The target is an Immunity protein 30 domain-containing protein from Bhargavaea: MSPARSKLIDYEKLPDIISTAELNKLFKEVLELYQQKVYKSHEFLEILFELASRQALTYEILAPEIKSEIDKELCELWNTETYDEVDANLSIVLMLGLENCFEKIKKSLDEDQMSPEIRLEIEQAIKEAGDNISDPYWGMKE

The starting binder is an antibody Fv: VH: EVQLQQSGPELVKPGASVKISCKASGYNFTSFSMNWVKQSHGKSLEWIGNIYPGSGDTSYNQKFKGKATLTVDKSSTTAYMELRSLTSEDSAVYYCTRWLAPLKYYDYWGQGTTLTVSS VL: DIVMTQSHKFMSTSVGDRVSITCKASQDISYRLAWYQQKPGQSPKLLIYSRSRRYTGVPDRFTGSGSGTDFTFTISSVQAEDLAVYYCQQSSFGSSTFGGGTKLEIK

Predicted structure:
Amino acid sequence: MSPARSKLIDYEKLPDIISTAELNKLFKEVLELYQQKVYKSHEFLEILFELASRQALTYEILAPEIKSEIDKELCELWNTETYDEVDANLSIVLMLGLENCFEKIKKSLDEDQMSPEIRLEIEQAIKEAGDNISDPYWGMKE
Amino acid sequence: EVQLQQSGPELVKPGASVKISCKASGYNFTSFSMNWVKQSHGKSLEWIGNIYPGSGDTSYNQKFKGKATLTVDKSSTTAYMELRSLTSEDSAVYYCTRWLAPLKYYDYWGQGTTLTVSS
Amino acid sequence: DIVMTQSHKFMSTSVGDRVSITCKASQDISYRLAWYQQKPGQSPKLLIYSRSRRYTGVPDRFTGSGSGTDFTFTISSVQAEDLAVYYCQQSSFGSSTFGGGTKLEIK
Repeated sequence: MSPARSKLIDYEKLPDIISTAELNKLFKEVLELYQQKVYKSHEFLEILFELASRQALTYEILAPEIKSEIDKELCELWNTETYDEVDANLSIVLMLGLENCFEKIKKSLDEDQMSPEIRLEIEQAIKEAGDNISDPYWGMKE
Repeated sequence: EVQLQQSGPELVKPGASVKISCKASGYNFTSFSMNWVKQSHGKSLEWIGNIYPGSGDTSYNQKFKGKATLTVDKSSTTAYMELRSLTSEDSAVYYCTRWLAPLKYYDYWGQGTTLTVSS
Repeated sequence: DIVMTQSHKFMSTSVGDRVSITCKASQDISYRLAWYQQKPGQSPKLLIYSRSRRYTGVPDRFTGSGSGTDFTFTISSVQAEDLAVYYCQQSSFGSSTFGGGTKLEIK
């Protein structure tokens, strides 16, 4: 697990301001390594959180093909079993505007087996996103 | 530039009500929840509740249910907090502050409104 | 509710010193920890979020670390203008609570 640990640490140390071209390369690299099973799901979410928080600072939406692949992967990872995974997945969905995963997340509220704190997180995210999930930077563009 | 401008100090008698305003500018008012925080003299910061200006939906800290009422006027980009049935325990500085949901922090704060409840 | 404890209400230091302020959560909050500075007569200002990320414009002498329940805020070389109360804030589990604050006094 040595390479995955090193890559995780390196992503946390990235500059806060990174070009969108460099971010696109990093997202593609992380996706490829995850699909090759280099990263476990928890590690993948942690790395995506670091990249997504930097993407948000660009005020630009991620390239459509990369965004679509991340949306698909997060849909597949989505579950309501552990708070930390819910929290990380939701944050990435909101920062990157992942529409398909957000719809799956909203539908999970129909389940009765959810802890109160996880339900609260999802409900708050729905209130925060409103109708603007597809343009996550809309409110900052005044 | 993002700014949150609060109404001025209030001196009120016990049993009265007060309405504190928070005028927001420099960003899209309906895209962020507006939060209210109480700071009693020599004490920590307490979250009172929030309001989502787009929908008008509110959430309250249990300690402040029945005490505080949060509203907004979207046309003036102003949030309001009404505190009712005032007692000396309500004497504090009250802040409005903007919440950034994905990163979960308060990035901009009003200057504070001092409330003194005195008989 | 999650209780945030800052065990030291007051700390005295001198310009140029390294100082660390601690914050302990009553349960595991992972990385959802922020630090705010409140100078006399001012509103709080965000310094650190997600345990260790500096907010825009914050000098690099301010750092944060920790995880789970134990968190530390460090000023590597204290300046006179760092006279303030420092608050931690957790934001896990759909809630947000502040620590009691630590007042940093400069000799």

The site is mostly helical, with acidic residues (Asp87, Glu121, Glu128), nonpolar ones (Phe49, Leu57, Met95) and a C-terminal stretch from Pro136 to Glu142. Binder residues are marked VH or VL, unmarked residues are the target's, and numbering is sequential along each chain. All structures and effects here are model predictions, untested by experiment. Each variant is compared with the template, the best design so far.

The first variant changes VH serine 59 to glutamate, VL serine 30 to glycine and VL arginine 32 to phenylalanine, and its predicted affinity sinks far below the template's. VL Arg32 originally forms a salt bridge with Asp87 and a hydrogen bond with Ser91. Phenylalanine can make neither, a plausible cause, although the variant cannot be placed reliably on the target.

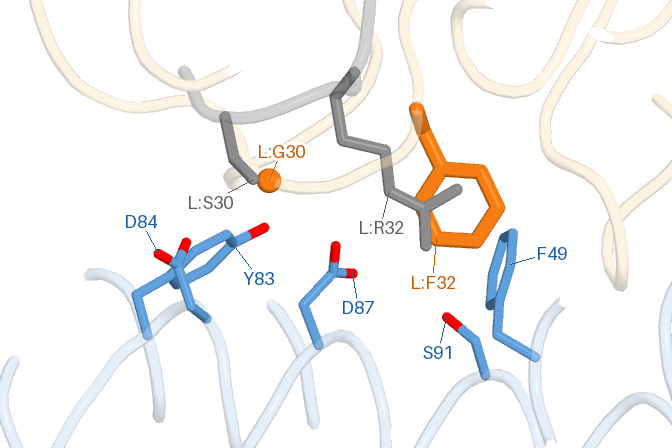
VL arginine 32 to phenylalanine and serine 30 to glycine near Asp87 and Ser91, with old side chains gray, new ones orange and target residues blue. These views use one predicted model apiece and draw its polar contacts as dashes; the description keeps to bonds found in a majority of the models.

Carrying VH serine 31 to glycine and VH tyrosine 52 to leucine, the design is predicted to bind more strongly and becomes the template. VH Gly31 largely gives up the packing against Trp138 and Gly139, while VH Leu52 still rests against Lys127 and Glu128. A new backbone hydrogen bond between VH Asn28 and Lys141 may contribute to the gain.

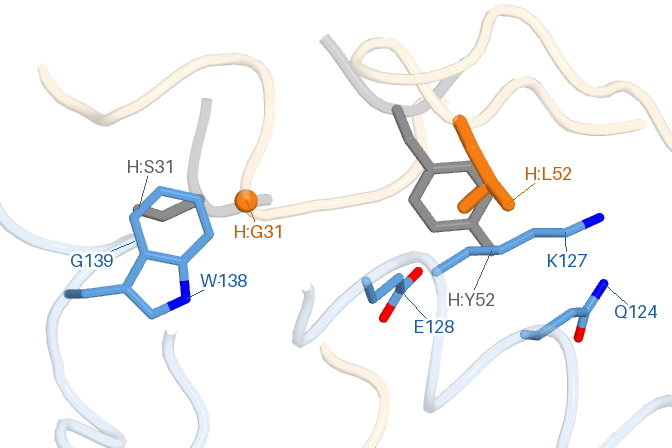
VH tyrosine 52 to leucine and serine 31 to glycine, with Lys127, Glu128 and Trp138.

Next come VH phenylalanine 32 to leucine, VH leucine 100 to phenylalanine, VH lysine 104 to arginine and VL serine 30 to glycine: a better predicted binder, and the new template. Where VH Leu100 only grazes Met140, phenylalanine lies against Tyr59, Tyr137 and Met140. The pose shifts, and VH Arg104 bonds to Ser91 in place of lysine's partners Tyr83, Asp87 and Glu121. VH Leu32 keeps Gly139 and Met140, and VL Gly30 stays peripheral. The added aromatic packing may explain the gain, but no substitution is isolated.

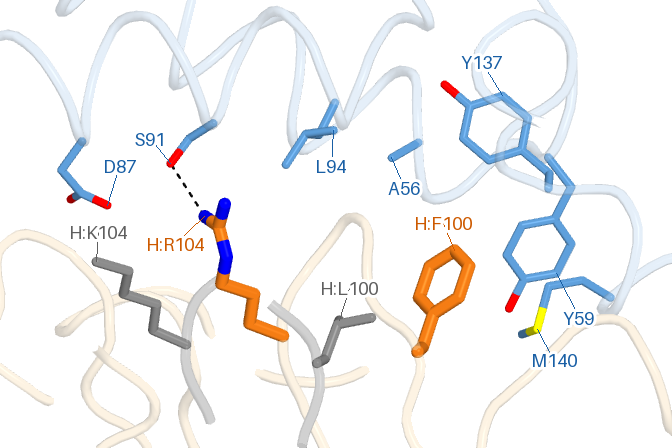
VH lysine 104 to arginine and leucine 100 to phenylalanine, with Tyr59, Ser91, Tyr137 and Met140.

For VH tyrosine 27 to arginine, VH tyrosine 105 to phenylalanine, VL tyrosine 31 to leucine and VL glycine 94 to tyrosine, the prediction is greatly weakened binding. VH Arg27 gains a bond to the Met140 backbone, and VL Tyr94 reaches Leu120. The losses apparently weigh more: VL Leu31 gives up Asp87 and Ala88, and VH Asn28 loses hydrogen bonds to Trp138 and Lys141.

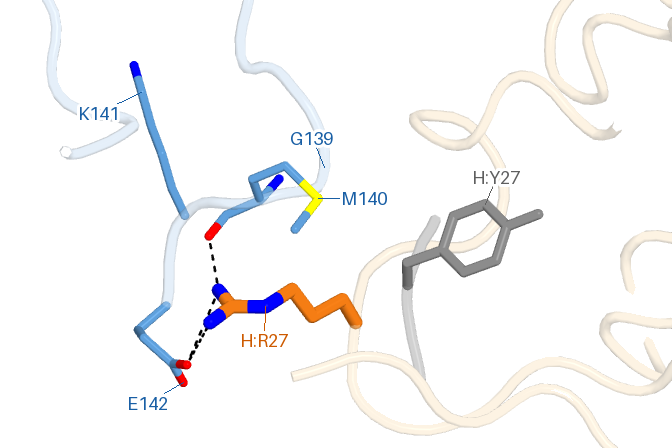
VH tyrosine 27 to arginine beside Gly139, Met140 and Lys141.

Reverting VH leucine 32 to phenylalanine, VH leucine 52 to tyrosine and VL glycine 30 to serine drops the computed affinity far below the template's. VH Phe32 keeps the same partners, VH Tyr52 trades Lys127 for Glu128, and VL Ser30 bonds to Asp87. These contacts hardly explain the drop, though the VH CDR3 loop also loses packing against Ala56, Pro136 and Met140.

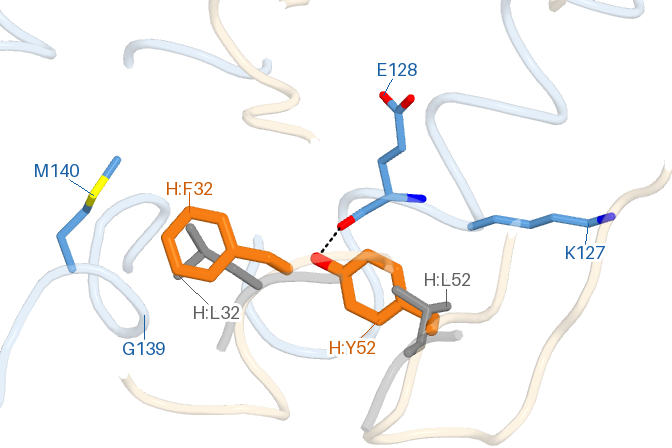
VH leucine 32 to phenylalanine and leucine 52 to tyrosine, with Lys127, Glu128 and Met140.

With VH asparagine 28 to arginine and VL arginine 32 to tyrosine, the variant is expected to be a weaker binder. VH Arg28 retains most of asparagine's contacts. VL Tyr32 bonds to Ser91 but forfeits salt bridges to Asp87 and Glu121, again suggesting that this acidic patch prefers a cation to a ring.

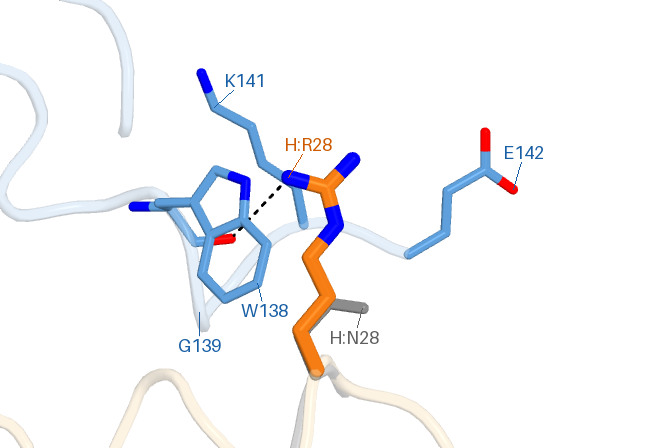
VH asparagine 28 to arginine beside Trp138, Gly139 and Lys141.

Changing VL arginine 53 to histidine, VL serine 91 to glycine and VL serine 92 to aspartate gives a much worse predicted binder. VL His53, shorter and mostly neutral, loses the Asp16 salt bridge, and VL Asp92 loses serine's hydrogen bond to Tyr83. Either could matter, whereas VL position 91 has little contact to lose.

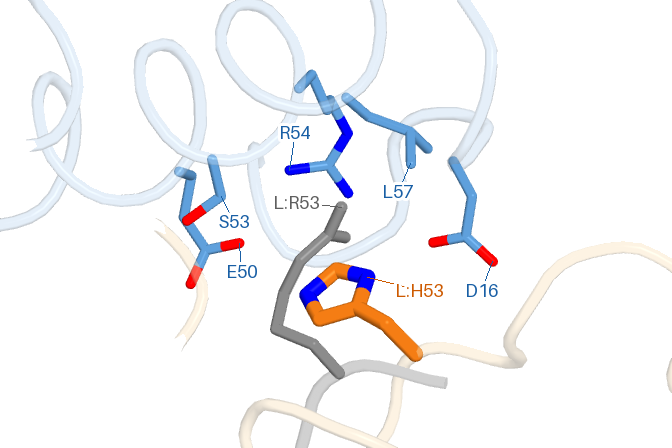
VL arginine 53 to histidine near Asp16, Glu50 and Arg54.

For VH proline 102 to tryptophan and VH leucine 103 to tyrosine, modelled binding is sharply weakened. The tryptophan adds Leu94 and Met140 to proline's partners, and the tyrosine bonds to the Ser53 backbone but leaves Leu57. Meanwhile VH Leu32 loses Met140 and VH Asn28 loses hydrogen bonds, so the bulkier rings may unsettle neighbouring contacts.

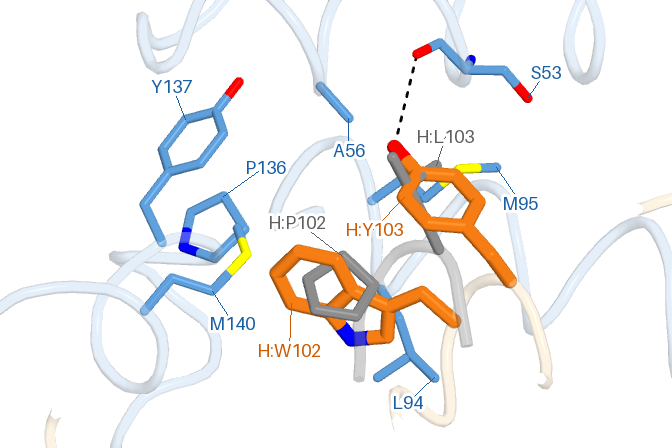
VH proline 102 to tryptophan and leucine 103 to tyrosine, with Ser53, Met95 and Pro136.

With VL aspartate 28 to threonine, VL glycine 30 to threonine, VL tyrosine 31 to phenylalanine and VL arginine 54 to phenylalanine, predicted affinity falls below the template's. VL Thr28 removes a negative charge near Asp84, and VL Thr30 bonds to Asp87. However, VL Phe31 keeps only Phe49, losing Asp87 and Ala88 just as leucine does, which hints that tyrosine seats this loop better.

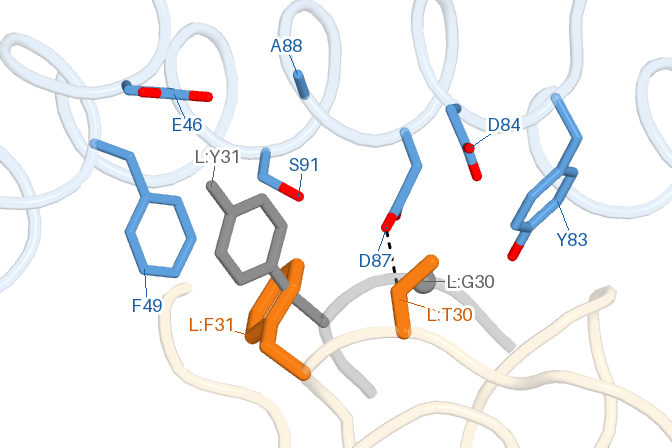
VL tyrosine 31 to phenylalanine and glycine 30 to threonine, with Phe49, Asp87 and Ala88.

Carrying VH arginine 98 to valine and VL phenylalanine 93 to asparagine, the binder is predicted to be far weaker. VH Val98 no longer reaches Met140. VL Asn93 keeps the backbone bond to Glu121 but lacks the ring's packing against Tyr83 and Leu120. Both probably bury less surface.

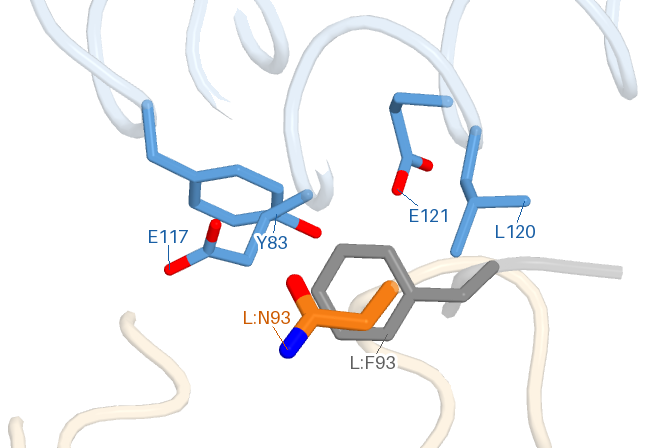
VL phenylalanine 93 to asparagine among Tyr83, Glu117, Leu120 and Glu121.

Now take VH asparagine 28 to valine, VH leucine 103 to phenylalanine, VH aspartate 107 to asparagine and VL serine 92 to tyrosine: a far worse binder in the model. VH Val28 pairs through its backbone, but its side chain cannot hydrogen-bond. VH Phe103 loses Leu57, and VH Asn107 loses a marginal contact with Met140. New contacts from VL Tyr92 to Tyr83 and Asp84 apparently do not compensate.

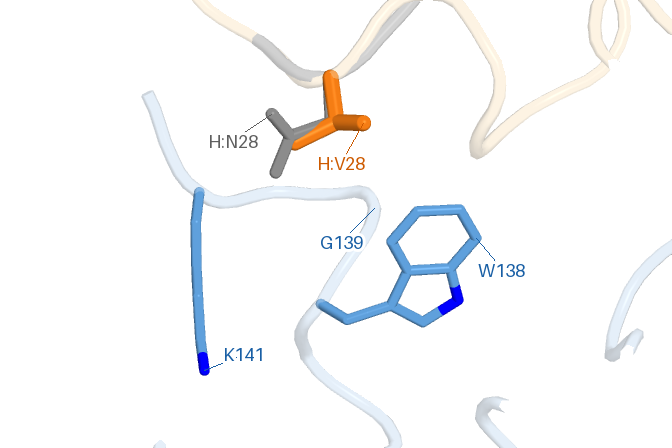
VH asparagine 28 to valine near Trp138, Gly139 and Lys141, with the old binder laid onto the new pose.

For VH glycine 31 to serine, VH leucine 52 to asparagine, VH phenylalanine 100 to aspartate and VL glycine 30 to serine, the prediction is weakened binding. The pose shifts, and every new residue finds a hydrogen bond. Yet VH Asp100 holds only Tyr137, losing Tyr59 and Met140, and a charge probably suits this nonpolar patch poorly.

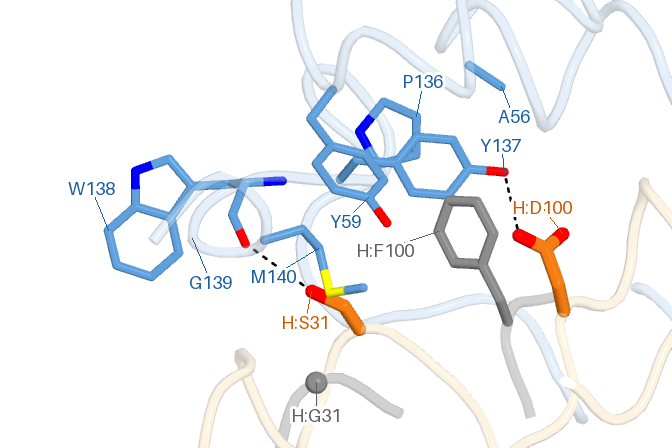
VH phenylalanine 100 to aspartate and glycine 31 to serine, with Tyr59, Tyr137, Trp138 and Met140.

With VH asparagine 28 to threonine, VH tryptophan 99 to leucine and VH tyrosine 105 to leucine, predicted affinity rises, and this variant becomes the template. VH Thr28 pairs its backbone with Gly139 and Lys141 and, unlike valine, also bonds to Lys141 through its side chain. VH Leu99 gives up tryptophan's hydrogen bond to Glu128, perhaps making room for the salt bridge that VH Arg104 now forms there. VH Leu105 makes no lasting contact. The individual contributions cannot be separated.

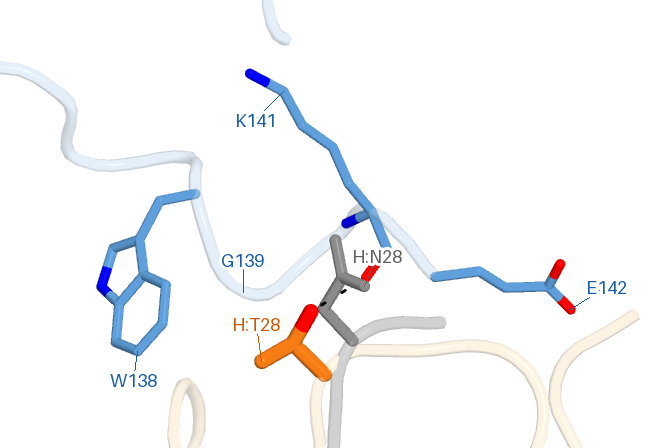
VH asparagine 28 to threonine beside Trp138, Gly139 and Lys141.

Carrying VH serine 59 to alanine, VL tyrosine 55 to isoleucine and VL phenylalanine 93 to leucine, the design is expected to bind far more weakly. VH Ala59 lacks the hydroxyl that bonds to Lys127, and VL Ile55 scarcely reaches Leu57, where tyrosine packs. VL Leu93 keeps the ring's partners, so the contacts point tentatively to the other two substitutions.

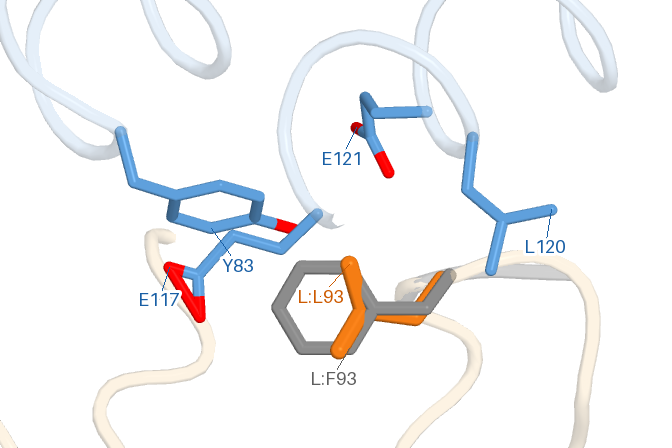
VL phenylalanine 93 to leucine among Tyr83, Glu117, Leu120 and Glu121.

The best design, predicted to bind far better than the start, carries VH Thr28, Gly31, Leu32, Leu52, Leu99, Phe100, Arg104 and Leu105, plus VL Gly30: VH: EVQLQQSGPELVKPGASVKISCKASGYTFTGLSMNWVKQSHGKSLEWIGNILPGSGDTSYNQKFKGKATLTVDKSSTTAYMELRSLTSEDSAVYYCTRLFAPLRLYDYWGQGTTLTVSS VL: DIVMTQSHKFMSTSVGDRVSITCKASQDIGYRLAWYQQKPGQSPKLLIYSRSRRYTGVPDRFTGSGSGTDFTFTISSVQAEDLAVYYCQQSSFGSSTFGGGTKLEIK

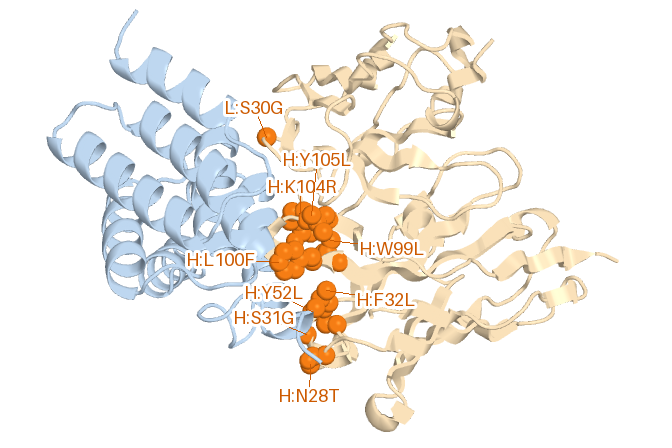
The final complex, with the target pale blue, the binder pale orange and side chains that differ from the start as orange spheres.

Because the substitutions come in groups, each positional preference is an inference. The predictions favor a fitted nonpolar centre: VH Phe100 against Tyr59, Tyr137 and Met140, with compact VH Pro102 and VH Leu103 against Met95. Around it they favor arginines facing acids: VL Arg32 at Asp87 and Glu121, VL Arg53 at Asp16, and VH Arg104 at Glu128. Small hydrogen-bonding side chains suit VH positions 28 and 59, and aromatic rings suit VL positions 31, 55 and 93. The predictions argue against removing the charge at VL 32 or 53, placing large rings at VH 102 and 103, or trading the packing at VH 100 for an acidic side chain.